Student: The target is a peptidase inhibitor family I36 protein from Actinomadura. Its site mixes charged, polar and aromatic side chains, so how does a 64-residue minibinder cover them and repay the cost of displacing water?

Target sequence: MRPIRAITRTAIARTAVTCAVVISVGAAMSTTAHAGTPDGEVQRQVATQIAAHGGTQTGPGEITYRNGAVKLIIPSARQAATCPGGWYCFFQYSNYRGRMLQFQDCGGDQFLGDYGFRNYTTSWQNHTGHTVEVFDEDVQPWKLLWTEHPTTEAVSVGTEADNRADFFTTYCA

Starting binder: QLPPFQMTPEDDAEYERIERQVRDQARAAGADGATDDDLDKLANQQLDAYLDRKYGPSWTQYQQ

Co-folded model of the target and the binder:
């Protein structure tokens, strides 16, 4: 949720400035170059993600981590995505929508918070032969939220598990 | 394994309508502080509510 007080004088600036700038800075042909396009928004989100969590941009909306073993995909469209073969993927929203965080490696524990994905997963696809166990670490003993068996997926993790995932352990096939 | 639930083209079109409506309403309300991420979250909450109404809550369980 955004604080309504991002602009404490909300009453004013809002309308006149935005409207006039969008429309009439268009009087300087530059305003016809539509600021706030979907590609511009994706690029802004990439910059924000890298500033907070590192990584290297390796494509439009794609940030690569751990020498290619992990990628975050920030979509330009709101259509469902598909986890590539050989990866296991976590999605921000149900039905494989929103940001996709994908992992290629196995073995050991990995923390979703390292990539800004802590408490963020609503759906997943496991397109590997590995088994992934996903945990909530905010309780003791750590609670197993779900298991991603090889070549399975879930359009929703369900209300009880939604937005709780902190880390996972991957067992190599 | 059973194939997961899959949205139809009609469902995809409804999501597009919801997304437009959420953004249009935010502009009309002067919600200049709302991020694109905030609006996407609201749109996806409304999508899930739509799916619940159309398919019942079982859509989250891989079968229709």

Tutor: Each step tests binder mutations against the parent sequence, the best so far. Structures and outcomes alike are computed, and none has experimental support.

Student: First come proline 4 to histidine, arginine 23 to serine, threonine 60 to leucine and tyrosine 62 to leucine. Pro4 grazes target Glu153, Thr60 meets target Ser156, and the others lack steady contacts. What's the likely effect?

Tutor: Likely a large loss in binding. No reliable pose emerges, and no single mutation can be blamed.

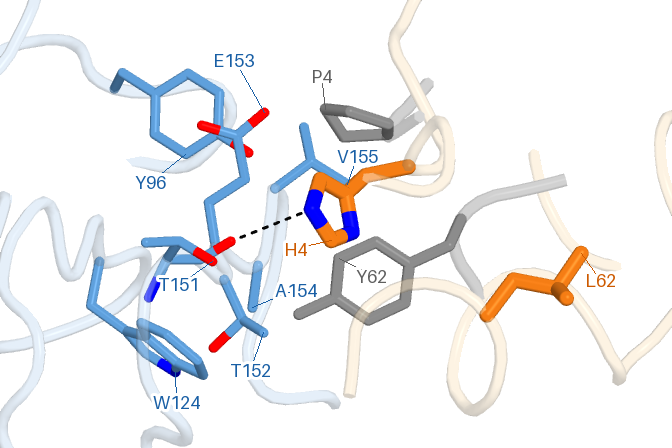
Proline 4 to histidine and tyrosine 62 to leucine near target Glu153 and Val155, with old side chains gray, new ones orange and target residues blue. In every panel, a dashed line is a polar contact in that particular model; only those that persist from model to model count as bonds in the text.

Student: Asp36, in the binder's second helix, lies against target Glu41, a like charge. Tell me if aspartate 36 to phenylalanine compromises binding.

Tutor: Yes, predicted binding is compromised. The binder shifts, and Phe36 meets target Tyr120. Salt bridges form to target Glu41, but packing on target Arg78, Tyr93 and Val155 is lost, apparently a poor trade.

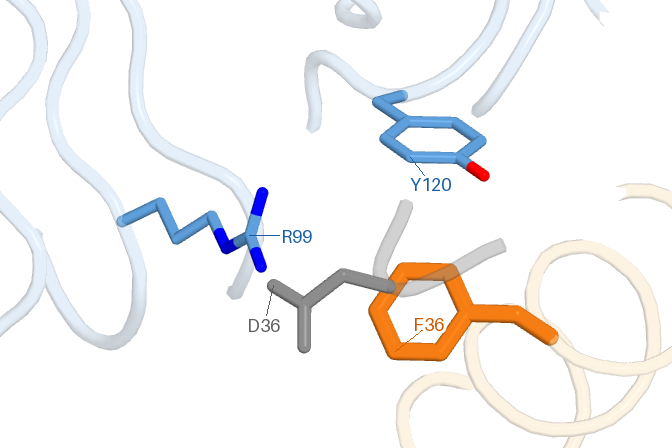
Aspartate 36 to phenylalanine, with target Arg99 and Tyr120.

Student: Asp38 has no steady partner, and Leu47 brushes target Arg97. Would you expect aspartate 38 to glutamate plus leucine 47 to glutamate to destabilise the complex?

Tutor: Yes, likely severely, leaving no dependable pose. Charging a hydrophobic position may disturb helix packing, though the mutations aren't separated.

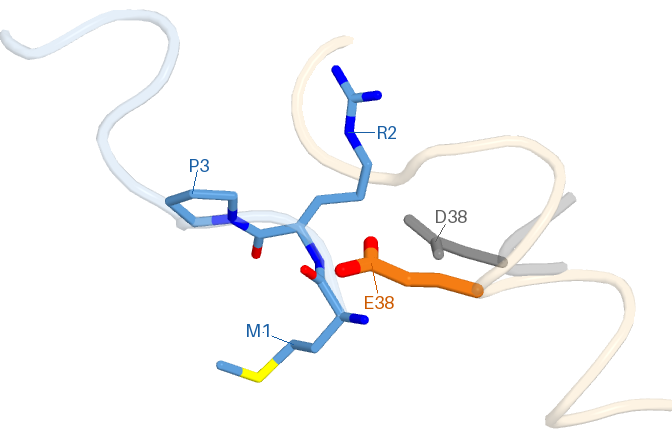
Aspartate 38 to glutamate, with target Met1, Arg2 and Pro3.

Student: Tyr62, in the binder's tail, has no lasting contact. In what direction, if any, would tyrosine 62 to arginine move binding?

Tutor: Upward, in the prediction, so this becomes the parent sequence. Arg62 only skims target Val155, and binder Trp59 leaves target Ser94, so the contacts don't explain the gain.

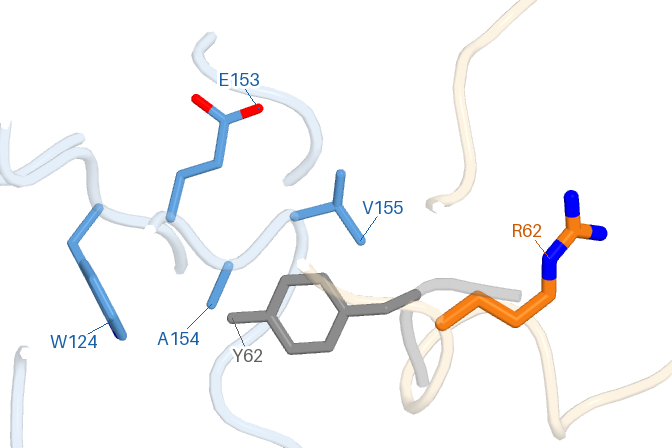
Tyrosine 62 to arginine, with target Glu153, Ala154 and Val155.

Student: In the first helix, Tyr15 rests on target Arg78 and Arg97, and Glu19 salt-bridges that Arg78. Which direction does binding move with tyrosine 15 to tryptophan and glutamate 19 to histidine?

Tutor: Sharply downward, as modelled. In a shifted pose, Trp15 trades target Arg97 for Tyr93, His19 hydrogen-bonds to target Arg78, and binder Phe5 leaves target Val155. The bulkier ring may fit poorly.

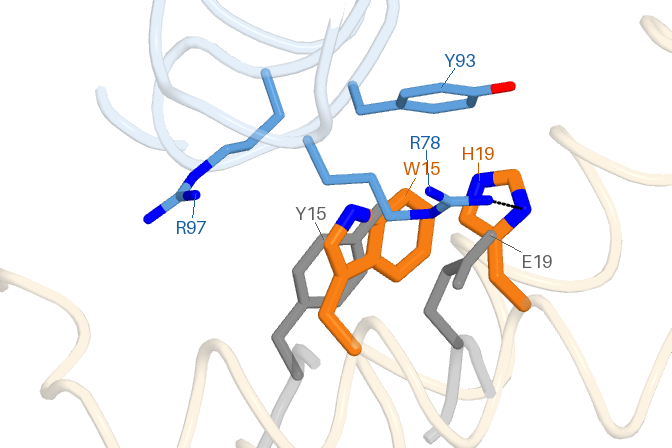
Tyrosine 15 to tryptophan and glutamate 19 to histidine, with target Arg78, Tyr93 and Arg97.

Student: Binder Arg23 sits near another positive charge, target Arg78. Would arginine 23 to glutamate strengthen the grip?

Tutor: No, the predicted grip is far weaker, with no credible pose. Charge pairing suggests the opposite, and the contacts offer no explanation.

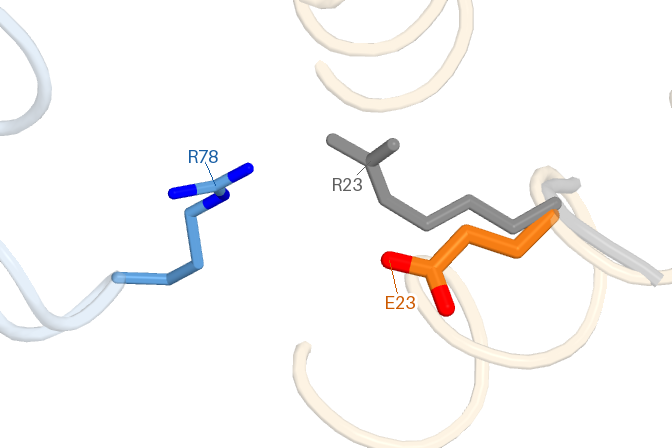
Arginine 23 to glutamate, with target Arg78.

Student: Glu19 still pairs with target Arg78, while Gln63 touches target Ala154 and hydrogen-bonds to the Ser156 backbone. What's the likely effect of glutamate 19 to phenylalanine with glutamine 63 to asparagine?

Tutor: Likely a gain in binding, and both carry forward. Phe19 packs on target Arg78, which loses its salt bridge to binder Asp40 but gains one to Glu16. The shorter Asn63 bonds to the target's Val155 backbone. Rings suit arginine's flat charged group, but either mutation could be responsible.

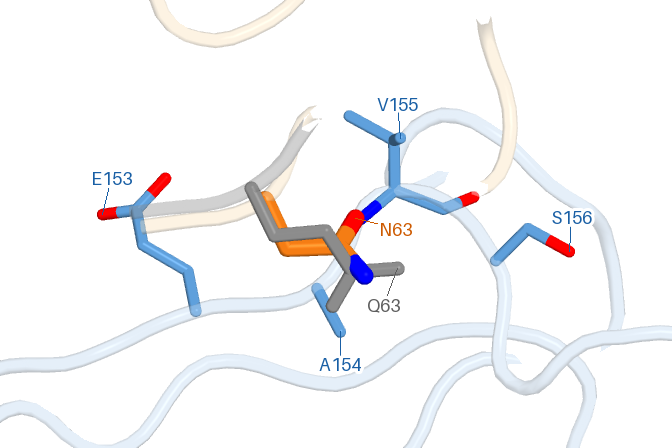
Glutamine 63 to asparagine, with target Ala154, Val155 and Ser156.

Student: Next are phenylalanine 19 to tyrosine, leucine 47 to phenylalanine, threonine 60 to valine and asparagine 63 to glutamate. The old residues touch target Arg78, Arg97, Ser156 and Ala154/Val155, respectively. Tell me if this compromises binding.

Tutor: Yes, heavily in the prediction, which finds no trustworthy pose. One suspect is Glu63, which cannot donate a side-chain hydrogen bond as asparagine can.

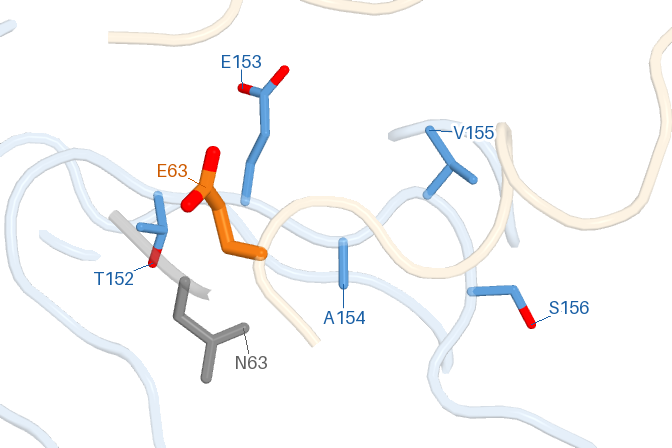
Asparagine 63 to glutamate, with target Glu153, Ala154 and Val155.

Student: Phe5 covers target Asn95 and Val155, Asp36 meets target Glu41, Asp48 hydrogen-bonds to target Ser94, and Asn63 holds the target backbone. Would phenylalanine 5 to aspartate, aspartate 36 to asparagine, aspartate 48 to asparagine and asparagine 63 to leucine destabilise the complex?

Tutor: Yes, likely greatly, and the pose becomes uncertain. Removing both a packing ring and a hydrogen-bonding amide may be too costly.

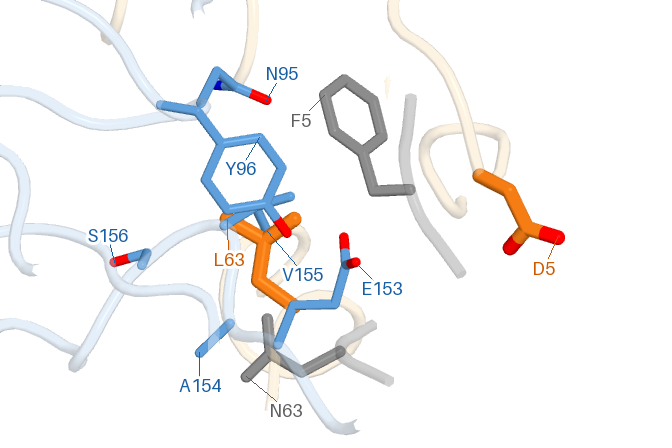
Asparagine 63 to leucine and phenylalanine 5 to aspartate, with target Asn95 and Val155.

Student: Now take phenylalanine 5 to tryptophan, aspartate 37 to glutamate, asparagine 44 to aspartate and leucine 51 to phenylalanine. Phe5 and, faintly, Leu51 touch target Asn95. Asp37 hydrogen-bonds to target Gln45, and Asn44 to target Arg97 while packing on Tyr93. Where, if anywhere, would binding move?

Tutor: Far downward, by prediction, without a convincing pose. Crowding or the added charge might be responsible.

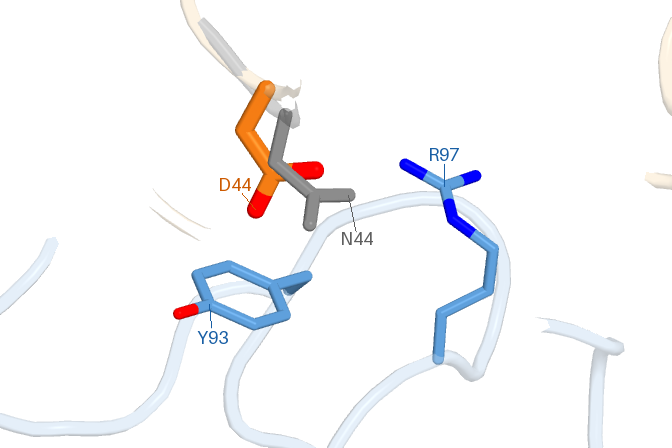
Asparagine 44 to aspartate, with target Tyr93 and Arg97.

Student: Gly33 has no steady contact, and Thr60, in the third helix, meets target Ser156. Which direction does binding move with glycine 33 to aspartate and threonine 60 to tyrosine?

Tutor: Downward, as computed. Asp33 finds no partner. Tyr60 adds target Gly158, but binder Phe5, Asp37 and Trp59 each lose a contact, which probably outweighs that.

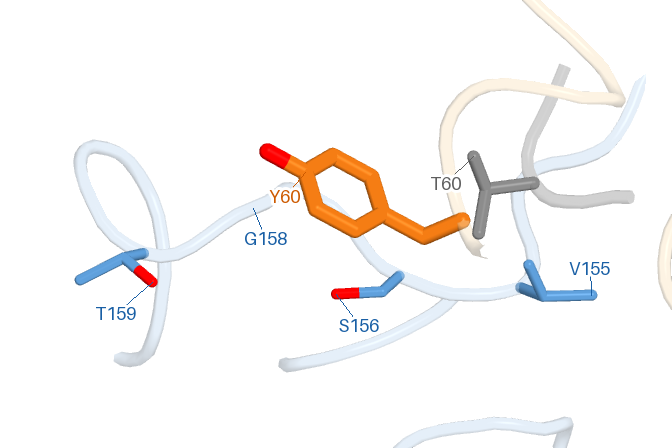
Threonine 60 to tyrosine, with target Ser156 and Gly158.

Student: Phe19 lies on target Arg78, and Asn44 links target Tyr93 and Arg97. Would phenylalanine 19 to histidine with asparagine 44 to methionine strengthen the grip?

Tutor: No, the modelled grip weakens greatly, and no pose is secure. Methionine lacks the hydrogen-bonding amide, and histidine may cover arginine less well.

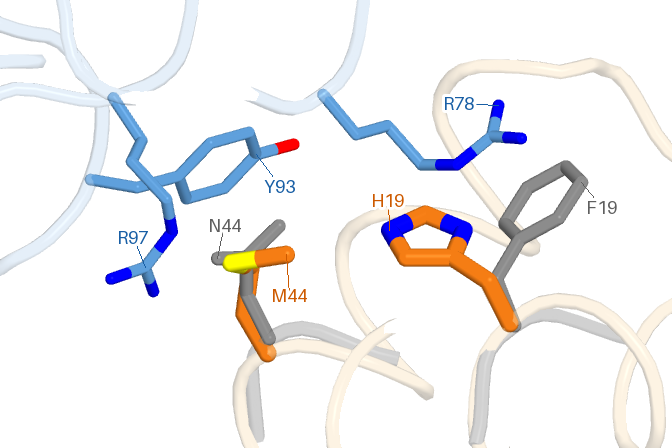
Asparagine 44 to methionine and phenylalanine 19 to histidine, with target Arg78, Tyr93 and Arg97.

Student: Asp37 bonds to target Gln45, and Asn44 to target Arg97. What's the likely effect of aspartate 37 to glycine plus asparagine 44 to arginine?

Tutor: Likely a steep loss in binding, with the placement unresolved. Glycine may loosen the helix, and the new arginine could repel target Arg97.

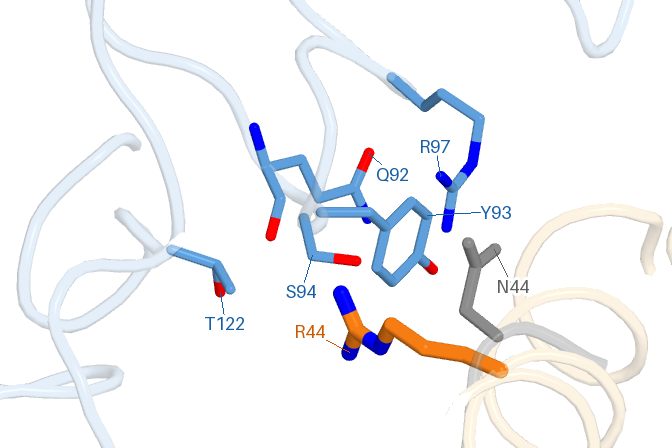
Asparagine 44 to arginine, with target Tyr93 and Arg97.

Student: Asp36 still faces target Glu41. Tell me if aspartate 36 to phenylalanine compromises binding in this newer parent sequence.

Tutor: Yes, the predicted loss is large, now with no reliable pose. Removing a like charge apparently doesn't compensate for introducing a bulky ring here.

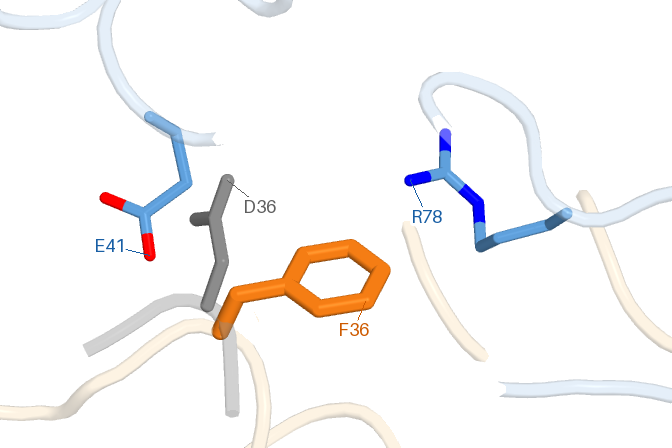
Aspartate 36 to phenylalanine, with target Glu41 and Arg78.

Student: Tyr15 spans target Arg78 and Arg97, and Asp37 bonds to target Gln45 near Glu41. Would you expect tyrosine 15 to aspartate with aspartate 37 to asparagine to destabilise the complex?

Tutor: Yes, likely by a lot, and no pose is convincing. Losing the ring is a plausible cause, though it isn't isolated here.

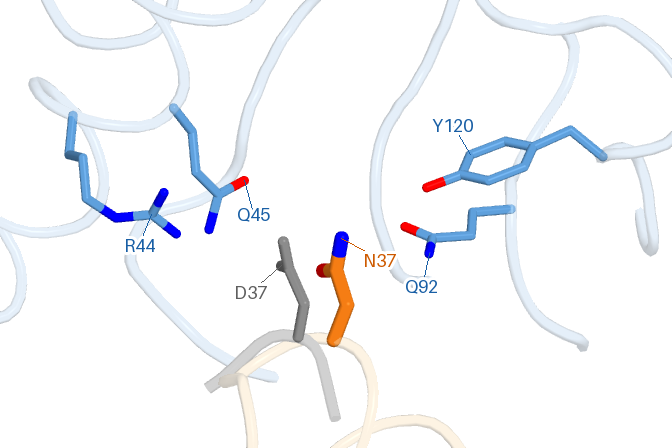
Aspartate 37 to asparagine, with target Arg44 and Gln45.

Student: Consider phenylalanine 19 to tyrosine, aspartate 32 to asparagine, aspartate 40 to isoleucine and threonine 60 to arginine. Asp32 has no steady partner, while Phe19, Asp40 and Thr60 meet target Arg78, Tyr93 and Ser156, respectively. In what direction would binding move?

Tutor: Upward, by prediction, and all four join the parent sequence. Tyr19 keeps target Arg78, Asn32 stays free, Ile40 packs on target Tyr93, and Arg60 reaches target Thr159 as well as Ser156. Binder Asp37 gains a salt bridge to target Arg44. Isoleucine plausibly suits an aromatic neighbour better than aspartate does, but the credit can't be divided.

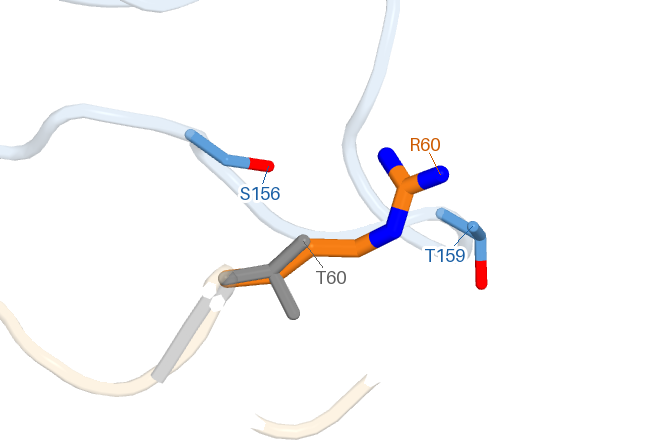
Threonine 60 to arginine, with target Ser156 and Thr159.

Student: Tyr15 remains against target Arg78 and Arg97. Which direction does binding move with tyrosine 15 to glutamate alone?

Tutor: Steeply downward in the model, with no dependable pose. An opposite charge apparently cannot replace tyrosine's fit against these arginines.

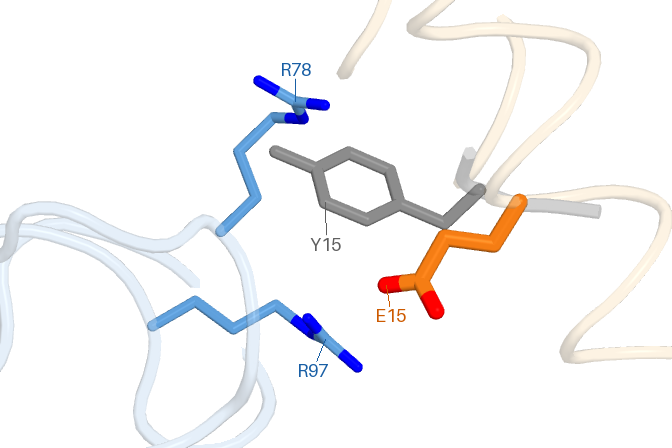
Tyrosine 15 to glutamate, with target Arg78 and Arg97.

Student: Asn44 packs on target Tyr93. Would asparagine 44 to aspartate alone strengthen the grip?

Tutor: No, the predicted grip is much weaker, and the pose is uncertain. The shapes nearly match, so burying a charge against the ring may be the cost.

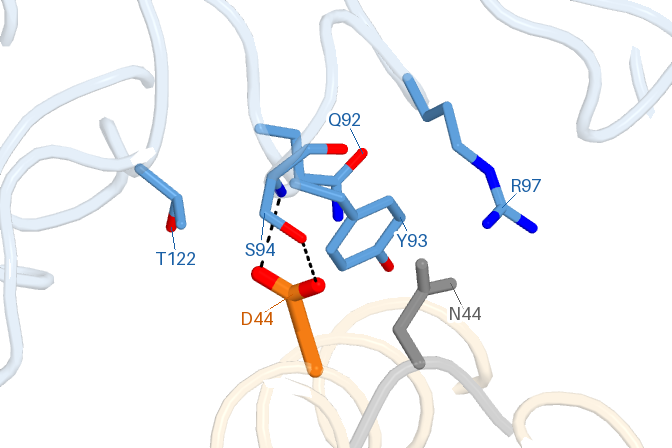
Asparagine 44 to aspartate, with target Tyr93, Ser94 and Arg97.

Student: Which design is best overall?

Tutor: The one from step 16, predicted to bind far better than the start, with a confident interface.

Final binder: QLPPFQMTPEDDAEYERIYRQVRDQARAAGANGATDDDLIKLANQQLDAYLDRKYGPSWRQRNQ

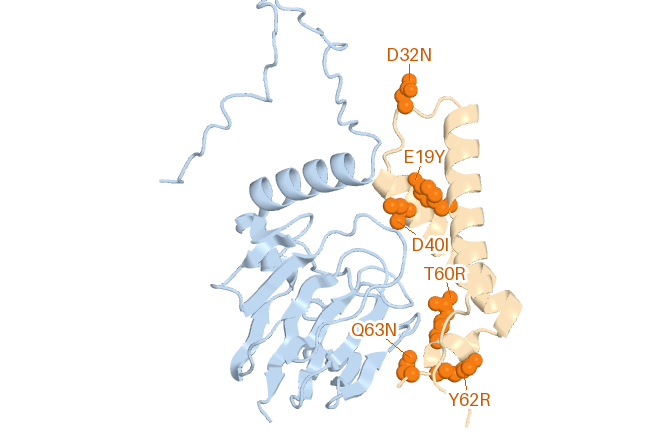
The final complex, with the target pale blue, the binder pale orange and side chains that differ from the start as orange spheres.

Student: So what does this target want?

Tutor: The predictions favor rings at binder positions 15 and 19 against target Arg78, with Tyr15 also covering Arg97, and acidic Asp12 and Glu16 supplying salt bridges. Target Tyr93 takes hydrophobic Ile40 and neutral Asn44. Binder Asp37 engages target Arg44 and Gln45, and binder Asp48 bonds to target Ser94. Binder Phe5 and Trp59 cover target Val155, beside Arg60's long side chain and Asn63's small amide, though several of these preferences rest on combined mutations or contacts alone. Single mutations support arginine at binder position 62, and argue against glutamate at 15 or 23, aspartate at 44 and phenylalanine at 36.